Biochemist: The target is an integrase from an unclassified Mesorhizobium, possibly just one domain of it.

Target sequence: MPDISPEDSRDFLRGIITRNKEREDGRSFKVIVHMTREEATKIWAAKRWLDVYREWGVGIEETDFTIDYVRKFLGELIEGLKVQKGAEEMTIMFKRRGLNILTAAELHLDRYVIMRSAPDRSKSWKGKK

Starting minibinder, 85 residues: DLFKESKELYEKLKEKVPGVKAVIYEIPGGPVPKPEFDSDSKSVKELAKKLDKLFEKLVDSDDDEEDLKIVKDINDLQADFLKKN

Structure prediction before any mutation:
Amino acid sequence: MPDISPEDSRDFLRGIITRNKEREDGRSFKVIVHMTREEATKIWAAKRWLDVYREWGVGIEETDFTIDYVRKFLGELIEGLKVQKGAEEMTIMFKRRGLNILTAAELHLDRYVIMRSAPDRSKSWKGKK
Amino acid sequence: DLFKESKELYEKLKEKVPGVKAVIYEIPGGPVPKPEFDSDSKSVKELAKKLDKLFEKLVDSDDDEEDLKIVKDINDLQADFLKKN
């Protein structure tokens, strides 16, 4: 979906993370996420924007989960969503580790939003390329 | 690869058992569709019970290598059902 901004896709991931961190009681064996098909396109957009960020390469700060790792995880999530093709509502179950990877994906995407929005940062770093 | 097999097995189950839907269990390495059955068949209910136990083990696992072994067991169970039915 070419019309979904990196900010919108980041905010969607942030919402999933925030809702589920607040509900966890420390016994967490699973996190269940329900989304509409329209909302699921925001996962696809998040993956696409992280692909753009990886190619651009400016200002990437690796965390416990590298940008390549979280891109792979989102790619796998997208393949799972395709299994539910035709359903109005999609249901995904994450283990705690999966939610942590999703958090890292949000952090990388937020970093991209920040780096992309800096007035002269891309020119000072990549202007001659 | 185990996750491609998981997807293929789910698609075959979907063709054979009417009304089956999936909950996607997203683990590192790939998605594992858990079929949700709406059938009165005894063989389907038995499959569902066995799958429920394996997916509970998958949720409780903290080890990536153990996850893959559980996914293999899930795949083998579904393949055996499809072969017999």
């Amino acid at each position: 979906m070419p019309d979904i901004s990196p900010e919108d896709s980041r905010d969607f991931l942030r919402g999933i993370i925030t809702r589920n961190k607040e509900r966890e009681d420390g016994r967490s064996f699973k996190v269940i996420v329900h989304m509409t098909r329209e909302e699921a396109t925001k996962i696809w957009a998040a993956k696409r924007w992280l692909d753009v960020y990886r190619e651009w390469g400016v200002g990437i700060e690796e965390t416990d989960f590298t940008i390549d790792y979280v891109r792979k995880f989102l790619g796998e999530l997208i393949e799972g969503l395709k299994v539910q093709k035709g359903a109005e509502e999609m249901t995904i179950m994450f283990k705690r580790r999966g939610l942590n990877i999703l958090t890292a994906a949000e952090l990388h995407l937020d970093r991209y939003v920040i780096m992309r929005s800096a007035p002269d940062r891309s020119k000072s770093w990549k202007g001659k390329k | 690869d185990l996750f491609k097999e998981s997807k293929e097995l789910y698609e075959k189950l979907k063709e054979k058992v009417p009304g089956v839907k999936a909950v996607i269990y997203e683990i590192p390495g790939g998605p594992v569709p858990k079929p949700e059955f709406d059938s009165d068949s005894k063989s389907v209910k038995e499959l569902a019970k066995k799958l429920d136990k394996l997916f509970e083990k998958l949720v409780d696992s903290d080890d990536d290598e153990e996850d893959l072994k559980i996914v293999k067991d899930i795949n083998d169970l579904q393949a055996d059902f499809l072969k017999k039915n």

Where is the site?

Structural biologist: The binder's first strand pairs with the target strand spanning Thr91 to Phe94, beside a target helix carrying Phe73, Leu77, Gly80 and Val83. All structures and binding changes here are computed predictions, not laboratory measurements.

Biochemist: Binder Ile24, on the first strand, meets target Gly80, Val83 and Gln84; Pro31, on the second, meets target Glu76, Glu79 and Gly80. Is leucine in place of Ile24, with methionine in place of Pro31, expected to increase affinity?

Structural biologist: Yes, an increase is expected, and this becomes the template for further mutations. Leu24 contacts target Gly80, Leu81 and Ile92, and Met31 contacts target Glu76 and Leu77. Better hydrophobic packing may outweigh the lost hydrogen bonds from the binder's backbone to target Glu76, though neither mutation can be credited alone.

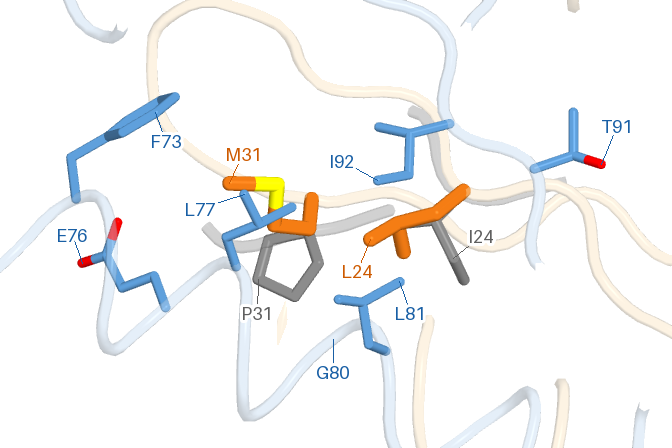
Leucine in place of Ile24 and methionine in place of Pro31 (old side chains gray, new orange), with target Leu77, Leu81 and Ile92 in blue. Here and below, any dashes link polar atoms that lie close in one sampled model; the discussion ignores those that don't recur across predictions.

Biochemist: On the binder's helices, Glu11 grazes target Val83, and Asp60 grazes target Arg27 and Ser28. Does alanine in place of Glu11, with valine in place of Asp60, make a weaker or stronger partner?

Structural biologist: Apparently neither, by prediction, so the template stays. Ala11 has no lasting contact, while Val60 meets target Phe29, which suggests these peripheral changes matter little.

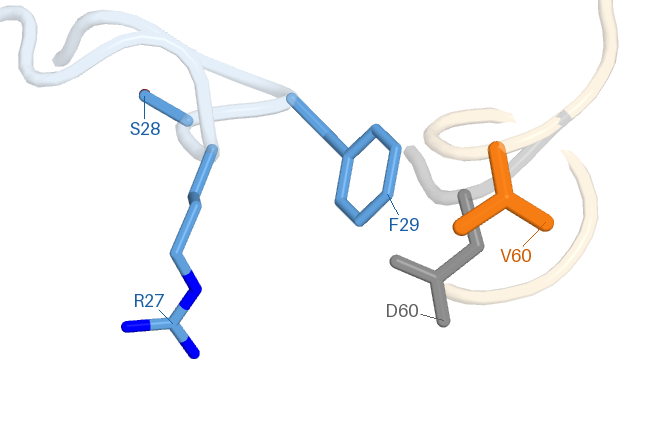
Valine in place of Asp60, with target Arg27, Ser28 and Phe29.

Biochemist: Consider methionine in place of Tyr25, which rests on target Met93, and isoleucine in place of Met31, beside target Glu76 and Leu77. Worth it?

Structural biologist: Probably not; binding is predicted to fall. Met25 touches target Met93 and Lys95, but Ile31 reaches only target Gly80. Losing either the aromatic ring or methionine's reach could be responsible.

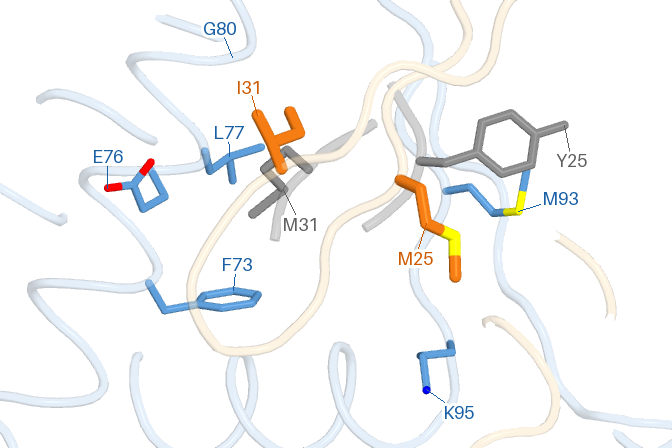
Isoleucine in place of Met31 and methionine in place of Tyr25, with target Leu77, Gly80 and Met93.

Biochemist: Is tyrosine in place of Leu24, with tryptophan in place of Tyr25, expected to raise affinity? The present pair covers target Gly80, Leu81, Ile92 and Met93.

Structural biologist: No; a decrease is expected. The binder shifts, and although Trp25 adds target Lys30 and Phe94, Tyr24 moves to target Val83 and Gln84 and loses the backbone hydrogen bond with target Thr91. The larger rings may disturb strand pairing.

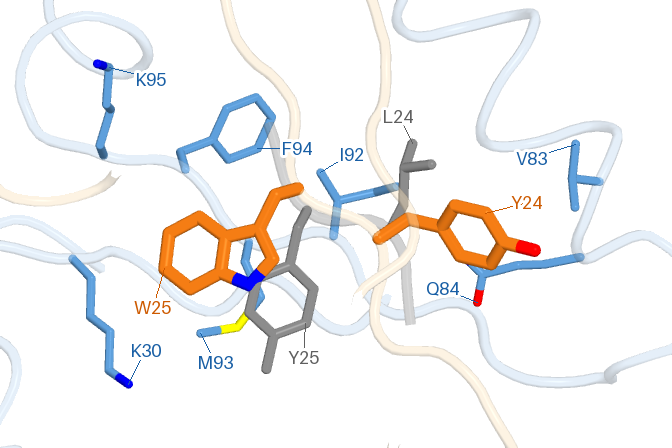
Tyrosine in place of Leu24 and tryptophan in place of Tyr25, with target Val83, Gln84 and Met93.

Biochemist: Binder Val23 lies against target Thr91, and Asp60 skims target Arg27 and Ser28. Weaker or stronger with leucine in place of each?

Structural biologist: Weaker, the prediction suggests. Leu23 adds target Ile92, Leu60 finds no stable partner, and binder Ile27 loses its packing against target Lys95. These contacts don't clearly explain the decline.

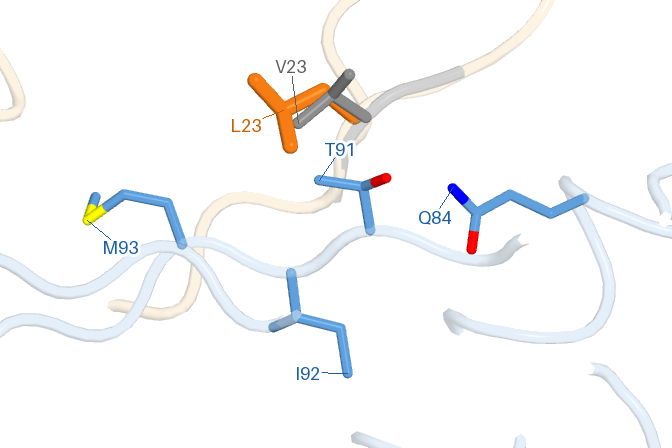
Leucine in place of Val23, with target Thr91 and Ile92.

Biochemist: What about phenylalanine in place of Tyr25 and methionine in place of Val59? Both old residues touch target Met93, and Val59, on the second helix, also meets target Lys30. Worthwhile?

Structural biologist: Not for binding; no change is expected, and neither is kept. Phe25 retains target Met93, hinting that the hydroxyl is dispensable. Met59 extends to target Phe94 and Lys95 without evident net benefit.

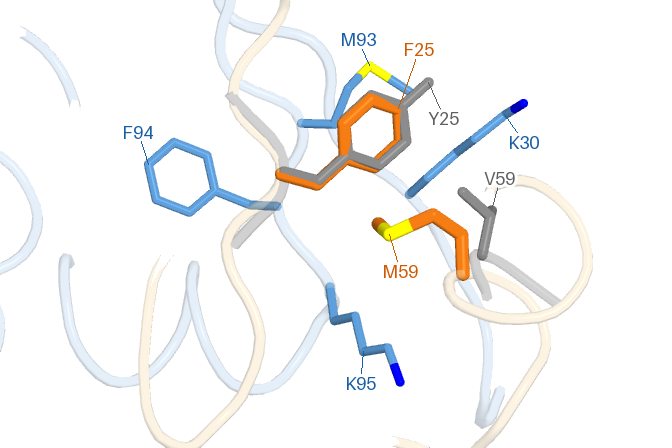
Methionine in place of Val59 and phenylalanine in place of Tyr25, with target Lys30, Met93 and Lys95.

Biochemist: Binder Leu24 sits against target Leu81 and Ile92, while the backbone of binder Leu58 hydrogen-bonds to target Lys95. Should lysine in place of Leu24, with arginine in place of Leu58, increase affinity?

Structural biologist: No; a large decrease is expected, and the binder cannot be placed reliably. Burying a charge at 24 is plausibly costly, and Arg58 might repel target Lys95.

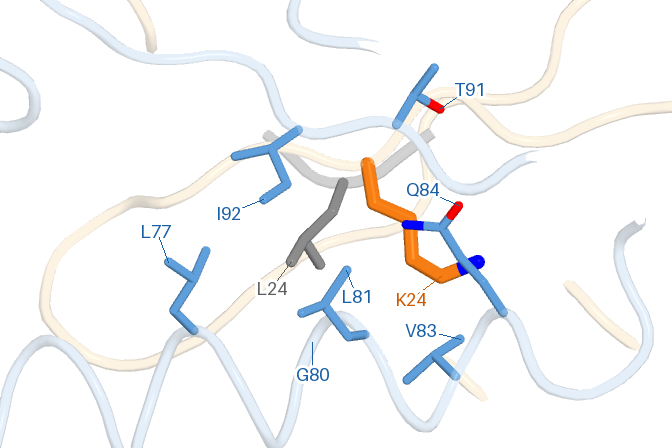
Lysine in place of Leu24, with target Gly80, Leu81 and Ile92.

Biochemist: Take valine in place of Leu24, in that same hydrophobic patch, and alanine in place of Lys14, which brushes target Val83 and Lys85. A weaker or stronger partner?

Structural biologist: Apparently neither, as modelled. Ala14 makes no lasting contact. Val24 loses target Ile92 but keeps Gly80, Leu81 and the strand pairing, so a smaller hydrophobic residue seems adequate.

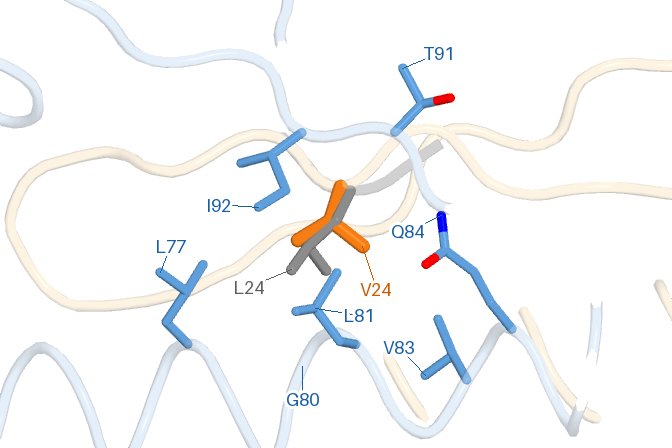
Valine in place of Leu24, with target Gly80, Leu81 and Ile92.

Biochemist: Is serine in place of Leu24 worthwhile there, alongside tryptophan in place of Pro28, a loop residue touching target Arg97?

Structural biologist: Probably not; weaker binding is predicted. Trp28 still touches target Arg97. Ser24 hydrogen-bonds to target Gln84 and the Gly80 backbone, which probably cannot repay the packing lost with target Leu81 and Ile92.

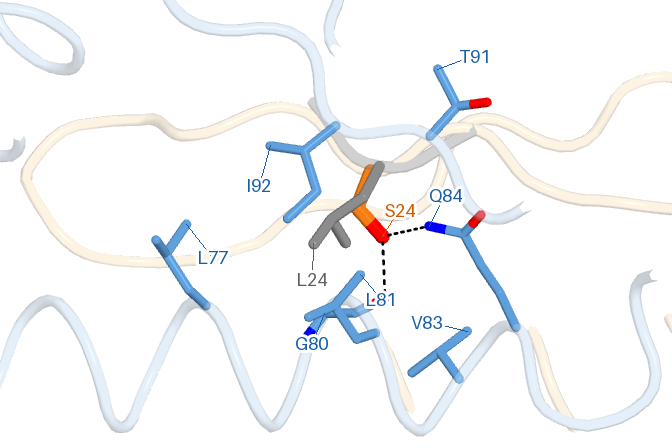
Serine in place of Leu24, with target Gly80, Leu81 and Gln84.

Biochemist: Binder Glu26 lies against target Phe73 and Phe94, and Asp67, on the third helix, forms a salt bridge with target Lys95. Would valine in place of Glu26, with tryptophan in place of Asp67, increase affinity?

Structural biologist: No; a decrease is expected, with no trustworthy arrangement of the complex. Shortening residue 26 or removing the salt bridge could each contribute.

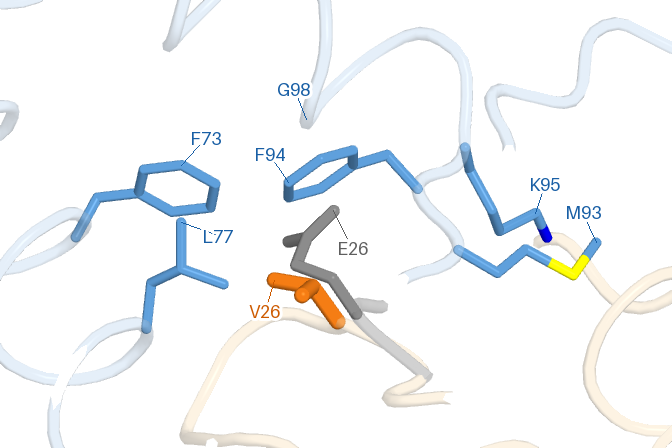
Valine in place of Glu26, with target Phe73, Phe94 and Lys95.

Biochemist: Weaker or stronger with glutamine in place of Leu24, beside target Leu81 and Ile92, and phenylalanine in place of Tyr25, over target Met93?

Structural biologist: Weaker, it appears from the prediction. Phe25 keeps its contact. Gln24 touches target Ile92 and hydrogen-bonds to the target's Gly80 backbone, but loses Leu81. A polar amide likely suits this greasy patch poorly.

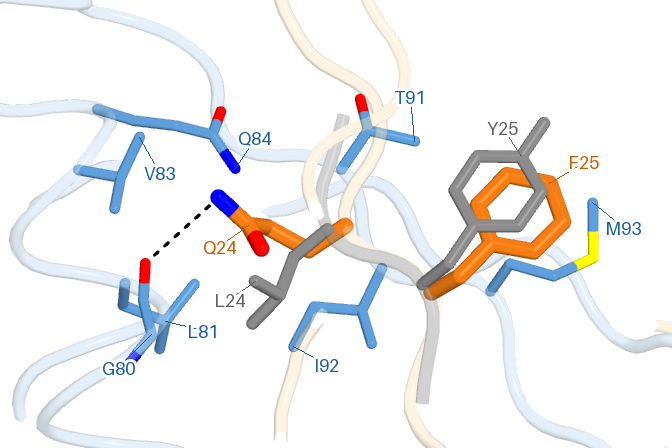
Glutamine in place of Leu24 and phenylalanine in place of Tyr25, with target Gly80, Ile92 and Met93.

Biochemist: I'm thinking about valine in place of Tyr25 and glutamate in place of Ile27, which contact target Met93 and Lys95 respectively. Worth it?

Structural biologist: Probably not; binding is predicted to drop. Glu27 forms a salt bridge with target Lys95, and Val25 still touches target Met93. Perhaps the charge pair cannot compensate for losing a broad aromatic face.

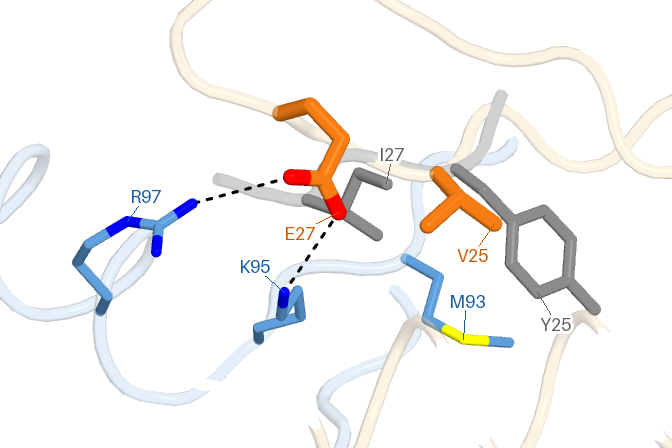
Glutamate in place of Ile27 and valine in place of Tyr25, with target Met93 and Lys95.

Biochemist: Binder Lys14 only skims target Val83 and Lys85, whereas Leu24 nestles against target Gly80, Leu81 and Ile92. Should tryptophan in place of Lys14, with phenylalanine in place of Leu24, raise affinity?

Structural biologist: No; no change is expected. Trp14 reaches target Lys85 and Gly86, and Phe24 keeps leucine's partners and adds target Val83. Binder Ala22 loses its hydrogen bond to target Gln84, possibly offsetting the extra packing.

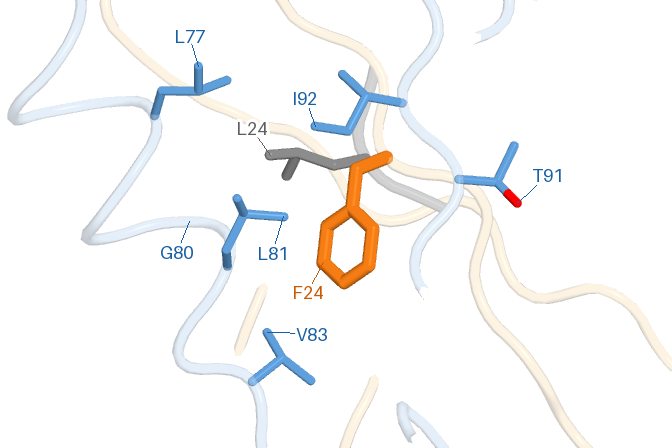
Phenylalanine in place of Leu24, with target Leu81, Val83 and Ile92.

Biochemist: And leucine in place of Ala22, whose backbone makes that bond, with arginine in place of Leu24 in the hydrophobic patch? Weaker or stronger?

Structural biologist: Much weaker, by prediction, and the binder's position is uncertain. As with lysine, burying a charge is a likely problem, though Leu22 may contribute.

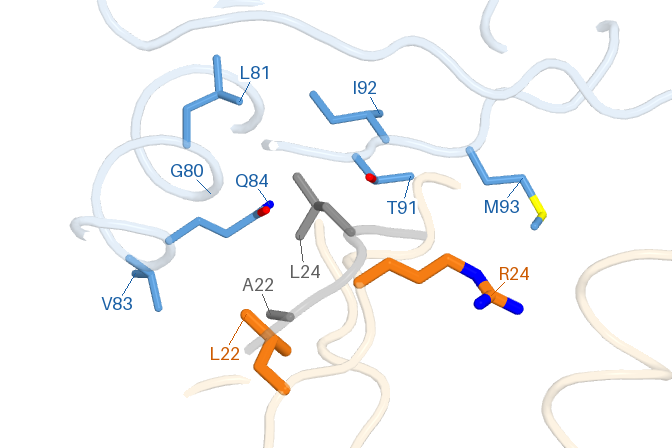
Arginine in place of Leu24 and leucine in place of Ala22, with target Leu81, Gln84 and Ile92.

Biochemist: Is phenylalanine in place of Leu24, against target Leu81 and Ile92, worth pairing with tyrosine in place of Asp60, which grazes target Arg27 and Ser28?

Structural biologist: Probably not; binding is predicted to fall sharply, leaving no dependable contacts to interpret. Phe24 is tolerated alongside Trp14, so suspicion falls on Tyr60 or the combination.

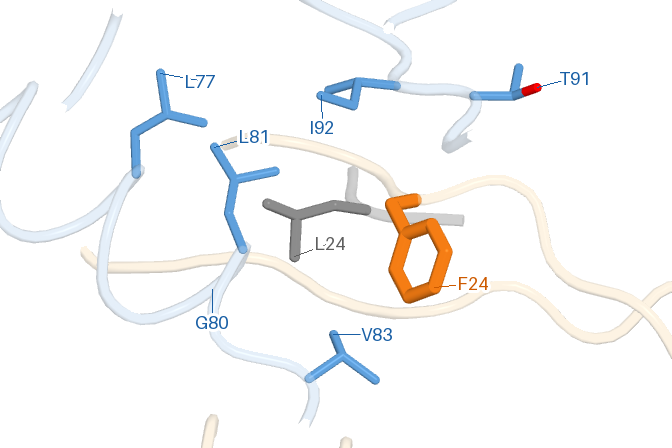
Phenylalanine in place of Leu24, with target Gly80, Leu81 and Ile92.

Biochemist: On the binder's second helix, Phe55 has no persistent target contact, and Val59 meets target Lys30 and Met93. Is alanine in place of Phe55, with methionine in place of Val59, expected to increase affinity?

Structural biologist: Yes, an increase is expected, and both join the template. Met59 adds target Phe94 and Lys95, and binder Pro33 settles against target Val83. Since Met59 brings no predicted gain alongside Phe25, Ala55 may matter indirectly, perhaps by changing how the helix sits.

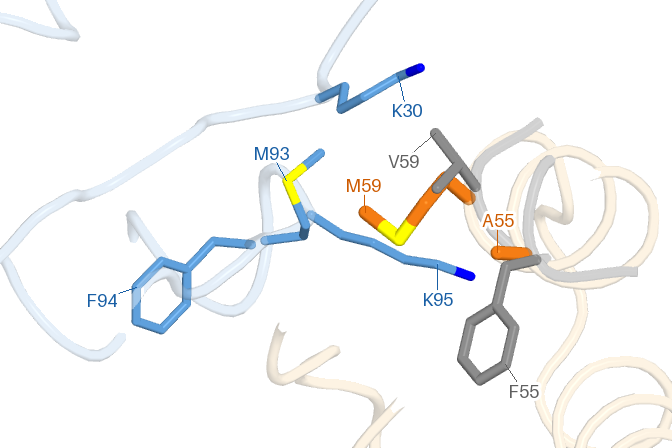
Methionine in place of Val59 and alanine in place of Phe55, with target Met93, Phe94 and Lys95.

Biochemist: Weaker or stronger with serine in place of Pro33, now against target Val83, and tryptophan in place of Asp62, a loop residue with no regular target partner?

Structural biologist: Weaker, as modelled. Trp62 meets target Phe29 and binder Lys7 gains a salt bridge with target Glu79, but Ser33 scarcely reaches target Val83. Proline's packing or rigidity may matter more than those additions.

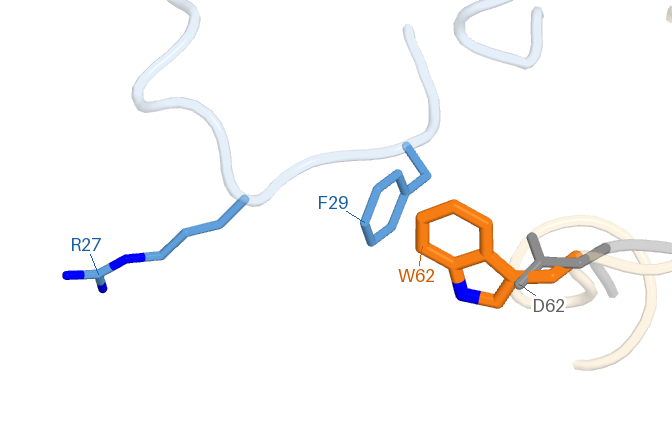
Tryptophan in place of Asp62, with target Arg27 and Phe29.

Biochemist: Consider threonine in place of Ile27, now just brushing target Lys95, and serine in place of Asp38, a loop residue without lasting target contact. Worth it?

Structural biologist: Probably, yes. A gain in binding is predicted, and both are kept. Neither new residue steadily touches the target, so the effect seems indirect: binder Glu26 gains hydrogen bonds to the backbone of target Lys95 and Gly98, and binder Met31 reaches target Phe73.

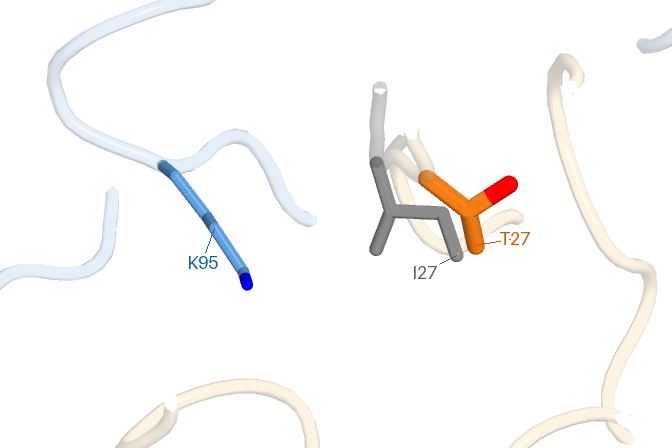
Threonine in place of Ile27, with target Lys95.

Biochemist: Which design is best overall?

Structural biologist: The one carrying Leu24, Thr27, Met31, Ser38, Ala55 and Met59. It is predicted to bind far better than the start, with a confidently modelled interface.

Its sequence: DLFKESKELYEKLKEKVPGVKAVLYETPGGMVPKPEFSSDSKSVKELAKKLDKLAEKLMDSDDDEEDLKIVKDINDLQADFLKKN

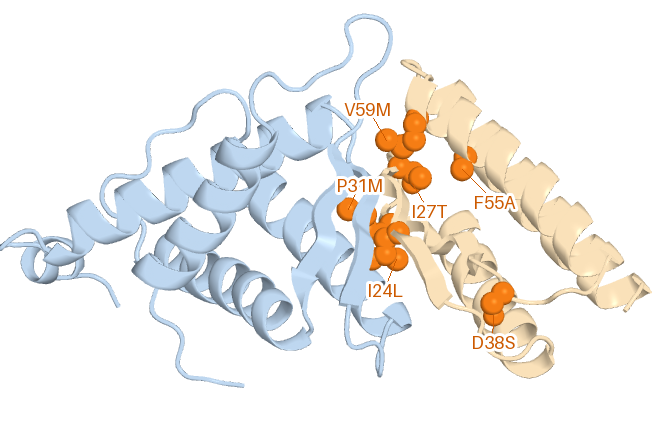
The final complex, with the target pale blue, the binder pale orange and side chains that differ from the start as orange spheres.

Biochemist: So what does this target want from a binder?

Structural biologist: The predictions favor a strand paired with target Thr91 and Met93, with a nonpolar side chain at binder position 24 against target Gly80 and Leu81. Leucine serves there, and valine or phenylalanine can be tolerated. They also favor an aromatic ring at 25 over target Met93, glutamate at 26 reaching the target backbone, and flexible methionines at 31, toward target Phe73 and Leu77, and at 59, alongside a small residue at 55. Binder Pro33 covers target Val83, while binder Asp67 and the backbones of Leu58 and Ser61 hold target Lys95.

They argue against polar and especially positively charged residues at 24, losing the ring at 25, and bulky residues at 60. Because every variant pairs mutations, these preferences for single positions remain inferences.